Q: A phenylalanine on one of the target's helices sits amid this binding site, with side chains from two binder helices gathered around it. The target is a bacterial nucleotidyltransferase, and the design is a 73-residue minibinder.

Target sequence: MFPQLIPYFRNQPVKRAYLFGSAARGEQTKDSDIDILVELDYEQGADFYQFLDMQEQLSALLNMTVDLVSANGLSPFIKPFIDQEKQLIYEKAA

Starting binder: SEEDTEEDKERKRRMLESLIRNAKLNYELQKALDEVIESGEDDLSEVLIKLMEVMIKQGQEKLYKGALEFAKN

Here is the predicted structure of the unmutated complex.
């Protein structure tokens, strides 16, 4: 698990963040992309520019390639596969 | 094709890069990207509009709507 993600997401317009893909299955290598799914908090001003910034900032924070995916409107064809493996890494306090 | 500022060009480039990365996990987006490439469309705004409309049809309107309007102007 990546403990540095919790303090990072605490300052972002994100309701929840999940790890999925090879890292969630414990199959990542140092060459693997890190797949992160975020539920954006649009009431806190989340937009595509902040989304783009988050992907770049996460890549720098982890020193790995991060593929950031928004959960809002996730394709119904892939959602069951992602839901099956995803691991919650951050949830905003109510 | 357009009289964008350098900042606007950079924003559009970042948007395109994100959509290309998402295409790895999104068949319909990958298909649209392939079609744009095959068509020879070289207007970055038109490329972005086509790709973001795919994402909006898949239910990601809240994320992409503002960027779509930006690309249309």
């Amino acid at each position: 698990m990546f403990p540095q993600l919790i303090p990072y997401f605490r300052n972002q317009p994100v309701k929840r963040a999940y790890l999925f893909g090879s890292a969630a299955r414990g199959e990542q290598t140092k060459d693997s992309d890190i797949d992160i799914l975020v539920e954006l908090d649009y009431e806190q001003g989340a937009d595509f520019y902040q989304f783009l910034d988050m992907q770049e900032q996460l890549s720098a924070l982890l020193n790995m390639t991060v593929d950031l995916v928004s959960a809002n409107g996730l394709s119904p064809f892939i959602k069951p596969f992602i839901d099956q493996e995803k691991q919650l890494i951050y949830e905003k306090a109510a | 094709s357009e009289e964008d500022t350098e900042e606007d060009k950079e924003r559009k480039r970042r948007m395109l890069e994100s959509l290309i990365r998402n295409a790895k996990l999104n068949y319909e987006l990958q298909k649209a990207l392939d079609e744009v490439i095959e068509s020879g469309e070289d207007d970055l705004s038109e490329v972005l509009i086509k790709l973001m409309e795919v994402m909006i049809k898949q239910g990601q309107e809240k994320l992409y709507k503002g960027a779509l309007e930006f690309a249309k102007n």

How do the two meet?

A: That residue is the target's Phe48, and the binder approaches it with helices 1 and 4. None of these binders has been made or assayed, so structures and outcomes alike are predictions. Each candidate is built on and compared with the parent, meaning the best design so far.

Q: The binder's Lys62, in helix 4, rests against the target's Tyr42. Is K62E likely to be harmful to binding?

A: No, it is predicted to be beneficial, and this candidate becomes the parent. Glu62 lies against the same tyrosine, so the contacts don't explain the gain. One possibility is that a positive charge is unwelcome here.

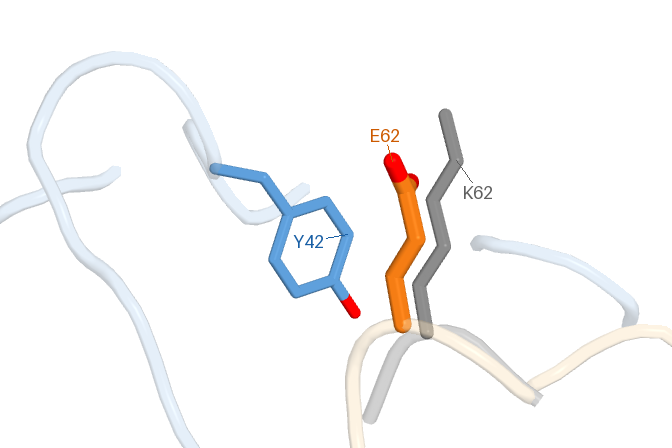
K62E beside the target's Tyr42, with the old side chain in gray, the new one in orange and the target in blue. Throughout, dashed lines are the polar contacts of just the one model drawn; a bond that most other predictions lack is treated as absent in the text.

Q: Also in helix 4, Gln60 touches the target's Asn72 and Gly73, hydrogen bonding to Ser70 and the Asn72 backbone. Is binding preserved in the Q60T variant?

A: No, predicted binding is greatly reduced, and Gln60 stays. The variant cannot be placed reliably on the target, so its contacts are unknown. Threonine is probably too short to reach glutamine's partners, and its branching suits a helix less well.

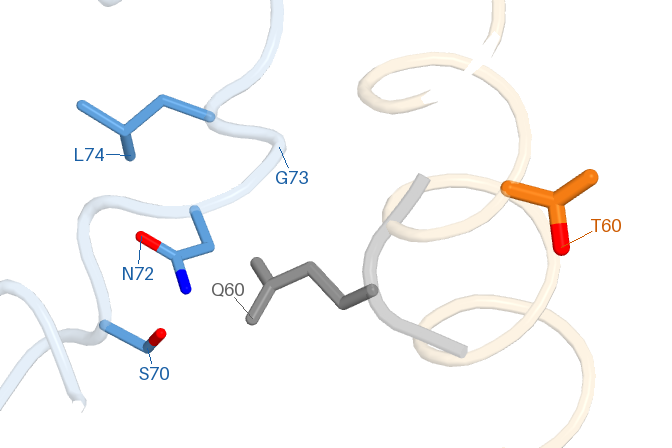
Q60T laid onto the parent's pose, near the target's Ser70, Asn72, Gly73 and Leu74.

Q: In binder helix 1, Lys24 forms salt bridges with the target's Asp33 and Asp67, while Leu25 leans on the target's Phe20. Is the interaction likely to be reinforced by K24R/L25Y?

A: Yes, the prediction is that it's reinforced, and both mutations carry forward. Arg24 keeps the same salt bridges. Tyr25 retains Phe20, adds the target's Val69 and hydrogen bonds to its Asp35, while the binder's Asn22 gains a bond to the target's Leu68 backbone. A ring tipped with a hydroxyl plausibly suits this partly greasy, partly acidic patch, though neither mutation can be credited alone.

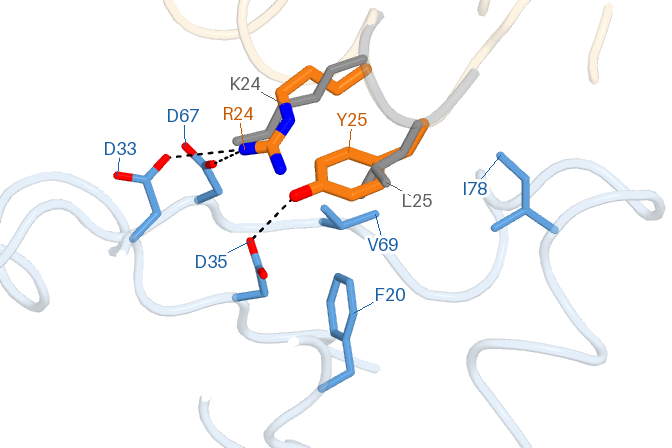
K24R/L25Y among the target's Phe20, Asp33, Asp35, Asp67 and Val69.

Q: E62K puts lysine back where the binder's Glu62 meets the target's Tyr42. Is that variant a stronger binder?

A: No, it is modelled as weaker, so Glu62 remains. Lys62 still touches Tyr42. Elsewhere, the binder's Tyr25 and Asn26 gain hydrogen bonds to the target's backbone, while packing on the target's Gly73 and Phe51 is lost. Glutamate now outranks lysine in two backgrounds, which suggests the preference belongs to this position.

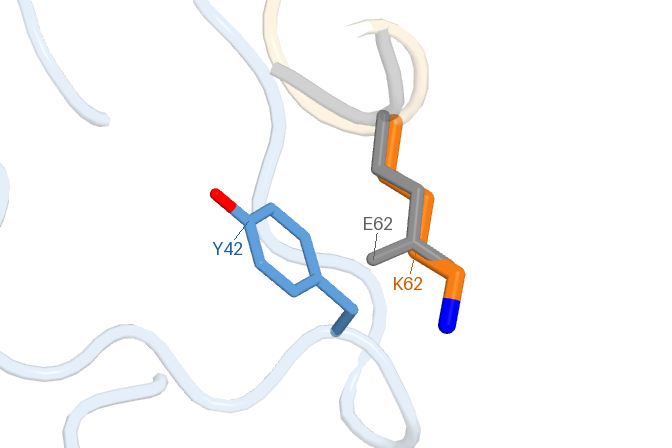
E62K next to the target's Tyr42.

Q: Does E62I, setting a hydrophobic side chain against that same target tyrosine, leave binding intact?

A: No, it is expected to impair binding severely, and the parent stands. Ile62 touches Tyr42, and the surrounding shifts match those with lysine, so contacts don't account for the larger drop. Perhaps a greasy side chain that branches near the backbone is a poor fit for this part of the helix.

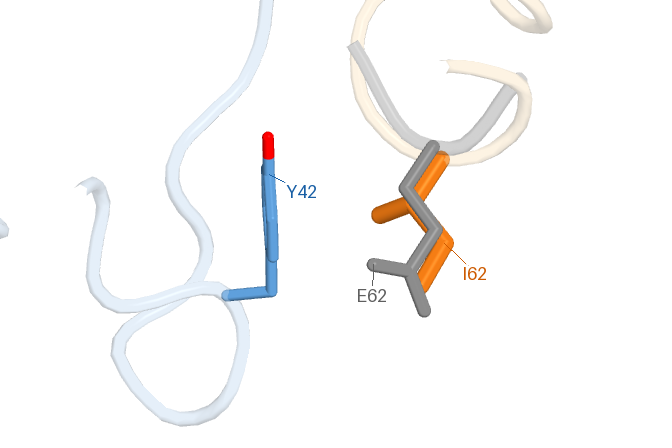
E62I alongside the target's Tyr42.

Q: In helix 1, Met15 lies against the target's Phe48 and Tyr49, and the binder's Ser18 also touches Phe48. What's the binding outcome of M15A/S18N?

A: A large predicted reduction, so neither is kept. Ala15 reaches Phe48 but not Tyr49. Asn18 keeps Phe48, adds the target's Leu52 and hydrogen bonds to its Gln55, while links to the target's Leu68, Asp33 and Gly73 drop away. Alanine may leave a hollow beside the rings, or asparagine may crowd the helix; the pair doesn't separate these explanations.

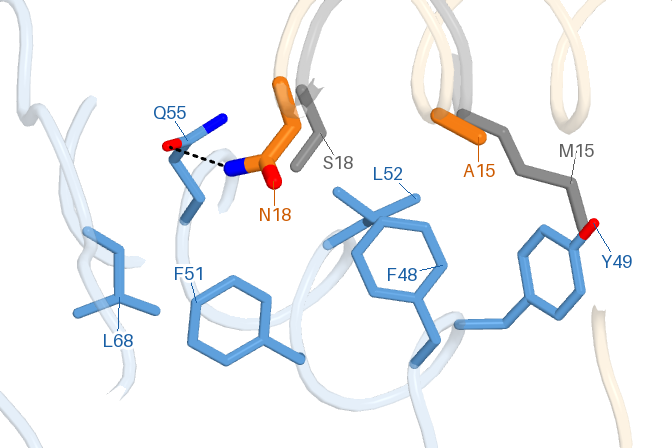
M15A/S18N facing the target's Phe48, Tyr49, Leu52 and Gln55.

Q: Leu63, in helix 4, nestles among the target's Leu40, Tyr42, Asp47, Phe48 and Phe51, and its backbone hydrogen bonds to that of Phe48. Is L63V likely to be harmful?

A: Yes, it is predicted to be harmful, and Leu63 stays. Val63 holds the backbone bond and most of those neighbours but misses Phe51, and the binder's Glu62 slips off Tyr42. The shorter side chain probably fills this hydrophobic pocket less completely.

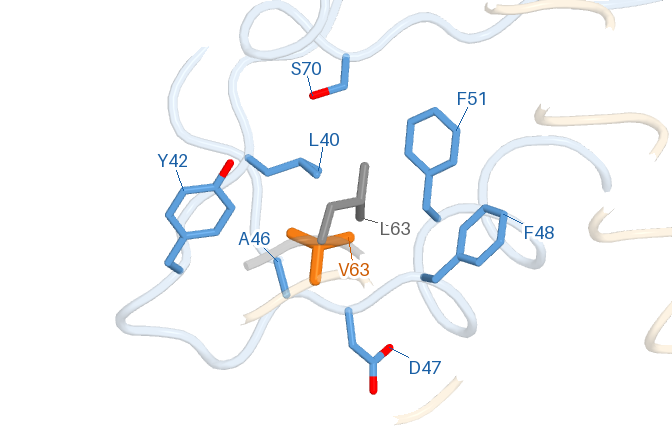
L63V amid the target's Leu40, Tyr42, Asp47, Phe48 and Phe51.

Q: Arg14, in helix 1, lies across the target's Leu52 and forms salt bridges with its Asp53 and Glu56. Is binding preserved in the R14K variant?

A: No, computed binding is reduced, and the parent is unchanged. Lys14 pairs with Glu56 but loses Asp53 and Leu52. Since the charge is the same, arginine's reach and its packing against the target helix may be what lysine fails to replace.

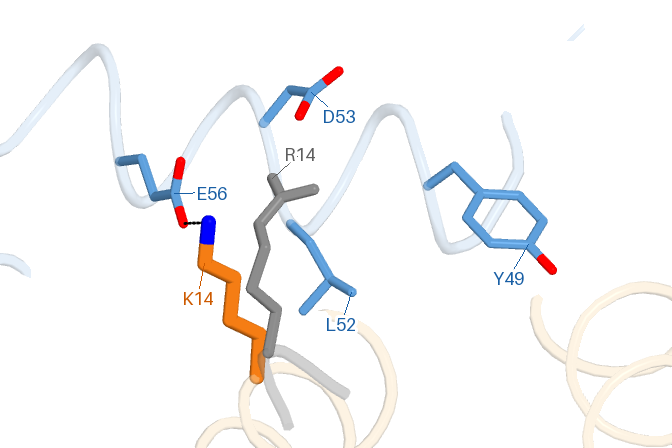
R14K opposite the target's Tyr49, Leu52, Asp53 and Glu56.

Q: The binder's Tyr25 contacts the target's Phe20 and Val69 and hydrogen bonds to its Asp35. Is the interaction likely to be reinforced by Y25R?

A: No, it is predicted to be undermined, so tyrosine stays. Arg25 keeps Phe20 and forms salt bridges with the target's Asp35 and Asp67, but loses Val69. The binder's Asn22 also lets go of the target's Leu68 backbone. Added charge pairing seems a poor trade for the fit of the ring.

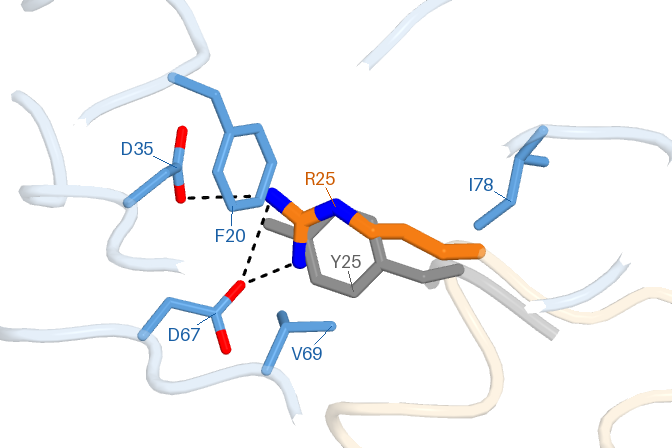
Y25R near the target's Phe20, Asp35, Asp67 and Val69.

Q: Back at the binder's Leu63, surrounded by the target's Leu40, Tyr42, Asp47, Phe48 and Phe51, is the L63E variant a stronger binder?

A: No, it is modelled as far weaker and is set aside. Glu63 keeps the backbone bond and hydrogen bonds to Tyr42, but loses Phe51. Stripping water from a carboxylate to place it among hydrophobic side chains, and beside Asp47, probably costs much more than that new bond returns.

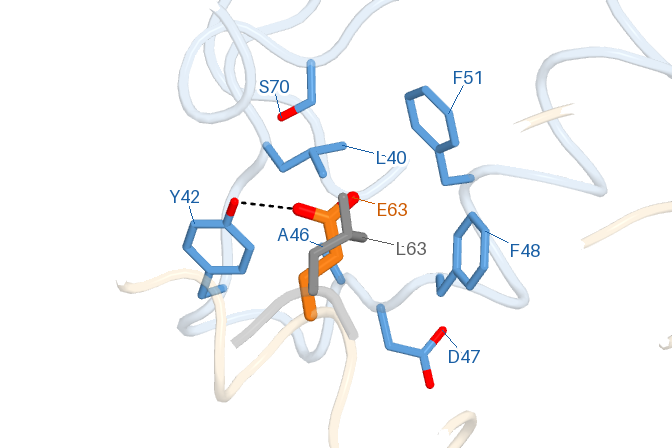
L63E among the target's Leu40, Tyr42, Asp47, Phe48 and Phe51.

Q: The binder's Arg14 engages the target's Leu52, Asp53 and Glu56, whereas Phe70, in helix 4, only grazes the target's Tyr49. Does R14V/F70W leave binding intact?

A: Yes, predicted binding is essentially untouched, and the parent is retained. Val14 keeps Leu52 without the salt bridges, and Trp70 still just brushes Tyr49. The binder's Tyr25 and Asn26 gain contacts with the target from Gly73 to Ser75. Compact packing on Leu52 may be enough at position 14, although tryptophan or those distant gains could be masking a loss.

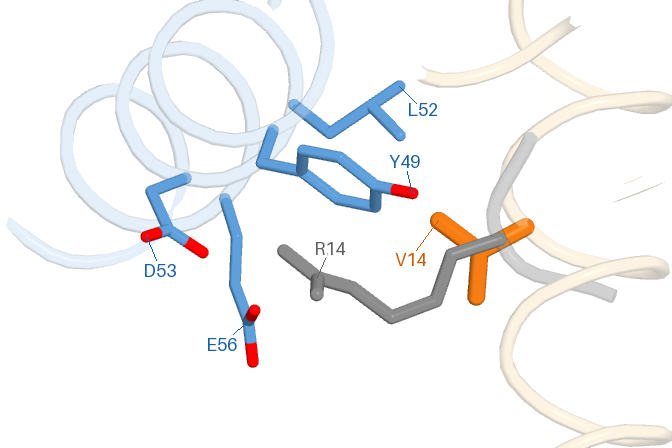
R14V beside the target's Tyr49, Leu52, Asp53 and Glu56.

Q: Thr5 sits in a binder loop and makes no lasting contact with the target. What's the binding outcome of T5S?

A: No meaningful shift is predicted, and Thr5 stays. Ser5 doesn't engage the target either, as seems natural for a conservative mutation away from the interface.

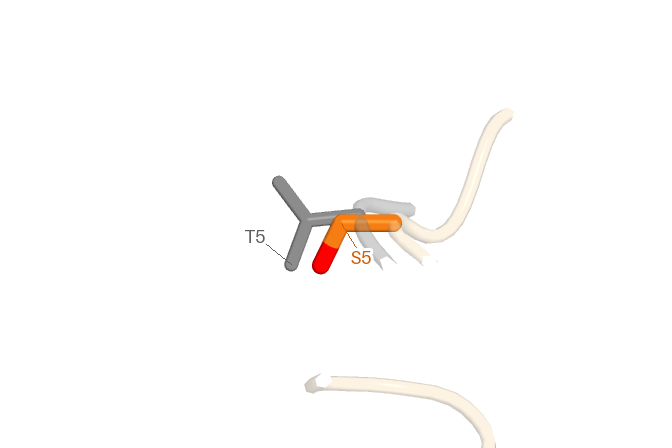
T5S, with no target residue near enough to be drawn.

Q: Gly66, in binder helix 4, also has no consistent partner on the target. Is G66S likely to be harmful?

A: Yes, it is predicted to be very harmful, so glycine remains. No dependable bound arrangement emerges, leaving no contacts to explain the drop. Glycine has only a hydrogen for a side chain, so there may be no room for serine, either within the binder or where it nears the target.

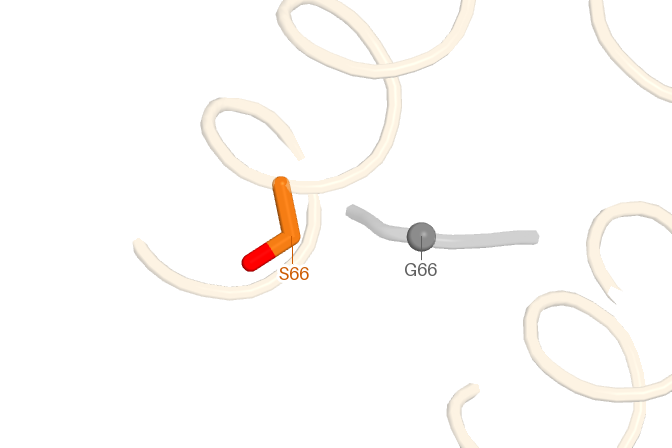
G66S laid onto the parent's pose, with no target residue close enough to appear.

Q: Arg11, in helix 1, rests on the target's Tyr49. Is binding preserved in the R11L variant?

A: Preserved and improved, by prediction, and this candidate becomes the parent. Leu11 rests on the same ring. Arginine has no salt bridge to the target here, so a hydrophobic residue that favors helices may do the job more cheaply. Shifts elsewhere complicate that reading: the binder's Tyr25 and Asn26 gain contacts along the target's Gly73 to Ser75, while others lapse, including those to the target's Asp33 and Phe51.

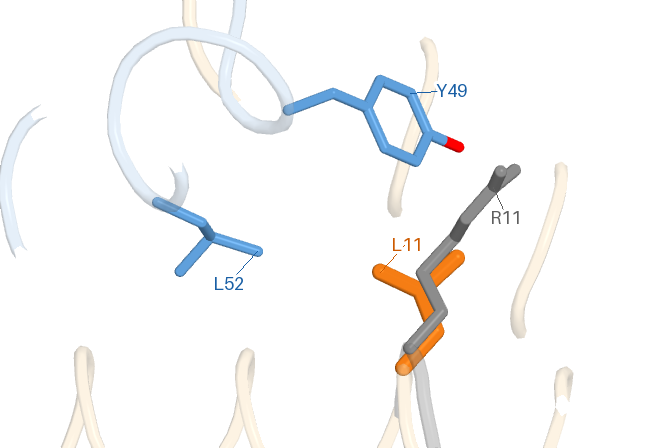
R11L by the target's Tyr49 and Leu52.

Q: In this parent, Arg14 still covers the target's Leu52 and pairs with its Asp53 and Glu56. Is the interaction likely to be reinforced by R14W?

A: No, it is expected to be undermined, and Arg14 stays. Trp14 touches the same residues and hydrogen bonds to Glu56, but forms no salt bridges. The valine candidate lacks those too and holds level, so tryptophan's bulk on this acidic surface may be part of the trouble.

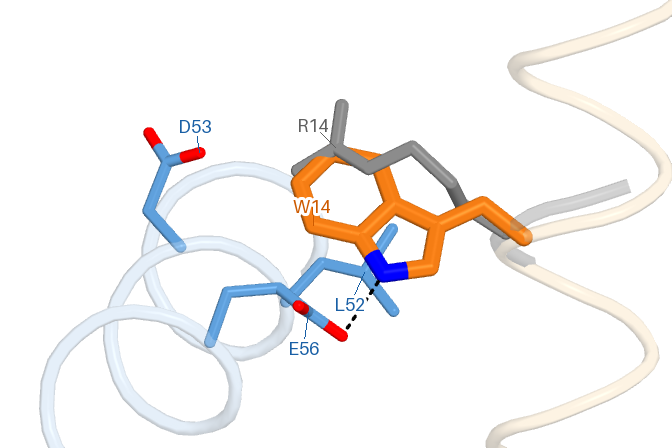
R14W against the target's Leu52, Asp53 and Glu56.

Q: The binder's Arg24 now pairs with the target's Asp67, and its Glu62 touches the target's Tyr42. Is the R24F/E62W variant a stronger binder?

A: No, it is computed to be weaker, and neither mutation is kept. Phe24 gives up the salt bridge and only skims the target's Ile78, while Trp62 stays against Tyr42. The lost charge pair is a plausible cause, but a large hydrophobic residue at 62 could also contribute.

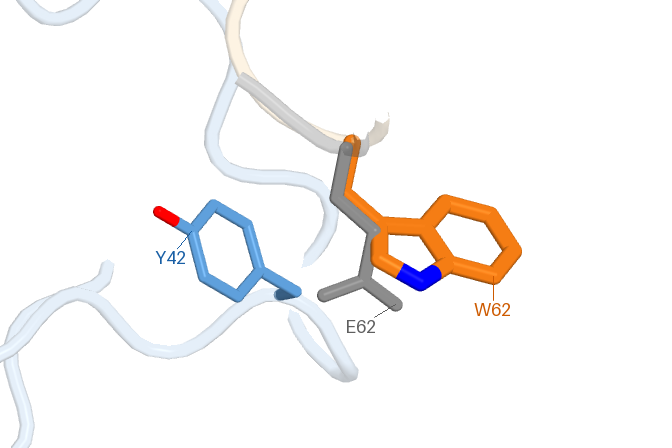
E62W beside the target's Tyr42.

Q: E62Q removes the charge from the binder's Glu62, beside the target's Tyr42, while keeping its shape. Does it leave binding intact?

A: Yes, modelled binding is essentially unchanged, and the parent keeps Glu62. Gln62 makes the same contact. The negative charge therefore looks dispensable, and the preference seems to be for a polar side chain that isn't positive.

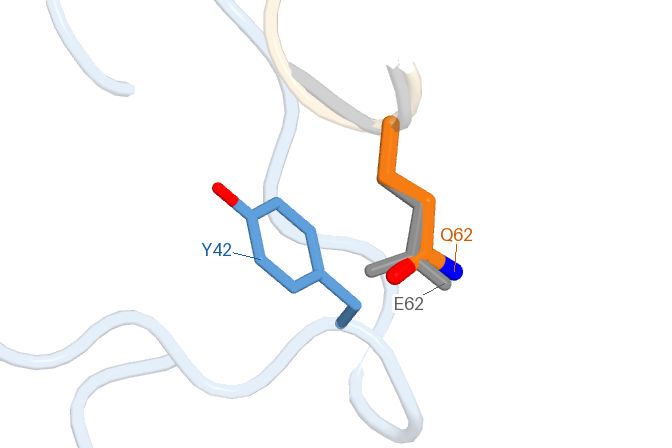
E62Q next to the target's Tyr42.

Q: Which design is best overall?

A: The one carrying R11L/K24R/L25Y/K62E. It is predicted to bind far better than the start, and its interface is modelled with confidence.

Its sequence: SEEDTEEDKELKRRMLESLIRNARYNYELQKALDEVIESGEDDLSEVLIKLMEVMIKQGQEELYKGALEFAKN

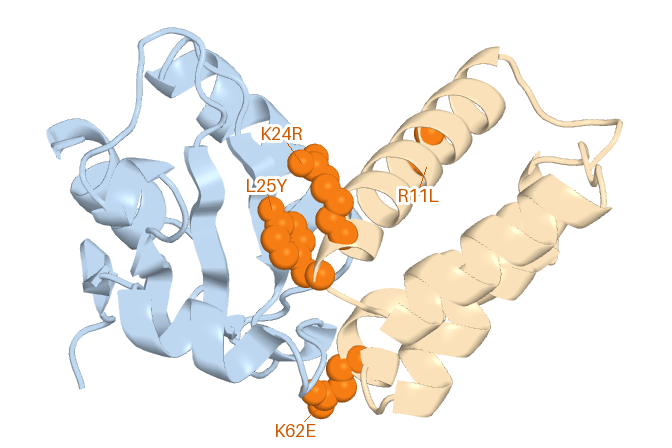
The whole final complex, with the target pale blue, the binder pale orange and the side chains that differ from the start as orange spheres.

Q: What does this target want from a binder?

A: The predictions favor a largely hydrophobic cluster around the target's Phe48, built from the binder's Met15, Ser18, Met52, Leu63, Tyr64 and Ala67, with Leu11 on the target's neighbouring Tyr49. They favor tyrosine at binder position 25, combining packing with a hydrogen bond, and Gln60 reaching the target's Asn72 and Gly73. Arginine suits binder positions 14 and 24, which face acidic residues, though valine at 14 is tolerated alongside F70W. Position 62 does best with glutamate or glutamine.

They disfavor shortening or charging the binder's Leu63, lysine or tryptophan at 14, arginine at 25, and lysine or isoleucine at 62, along with the pairs M15A/S18N and R24F/E62W. They also argue strongly against threonine at 60 and for keeping glycine at 66, even though that glycine makes no regular contact with the target.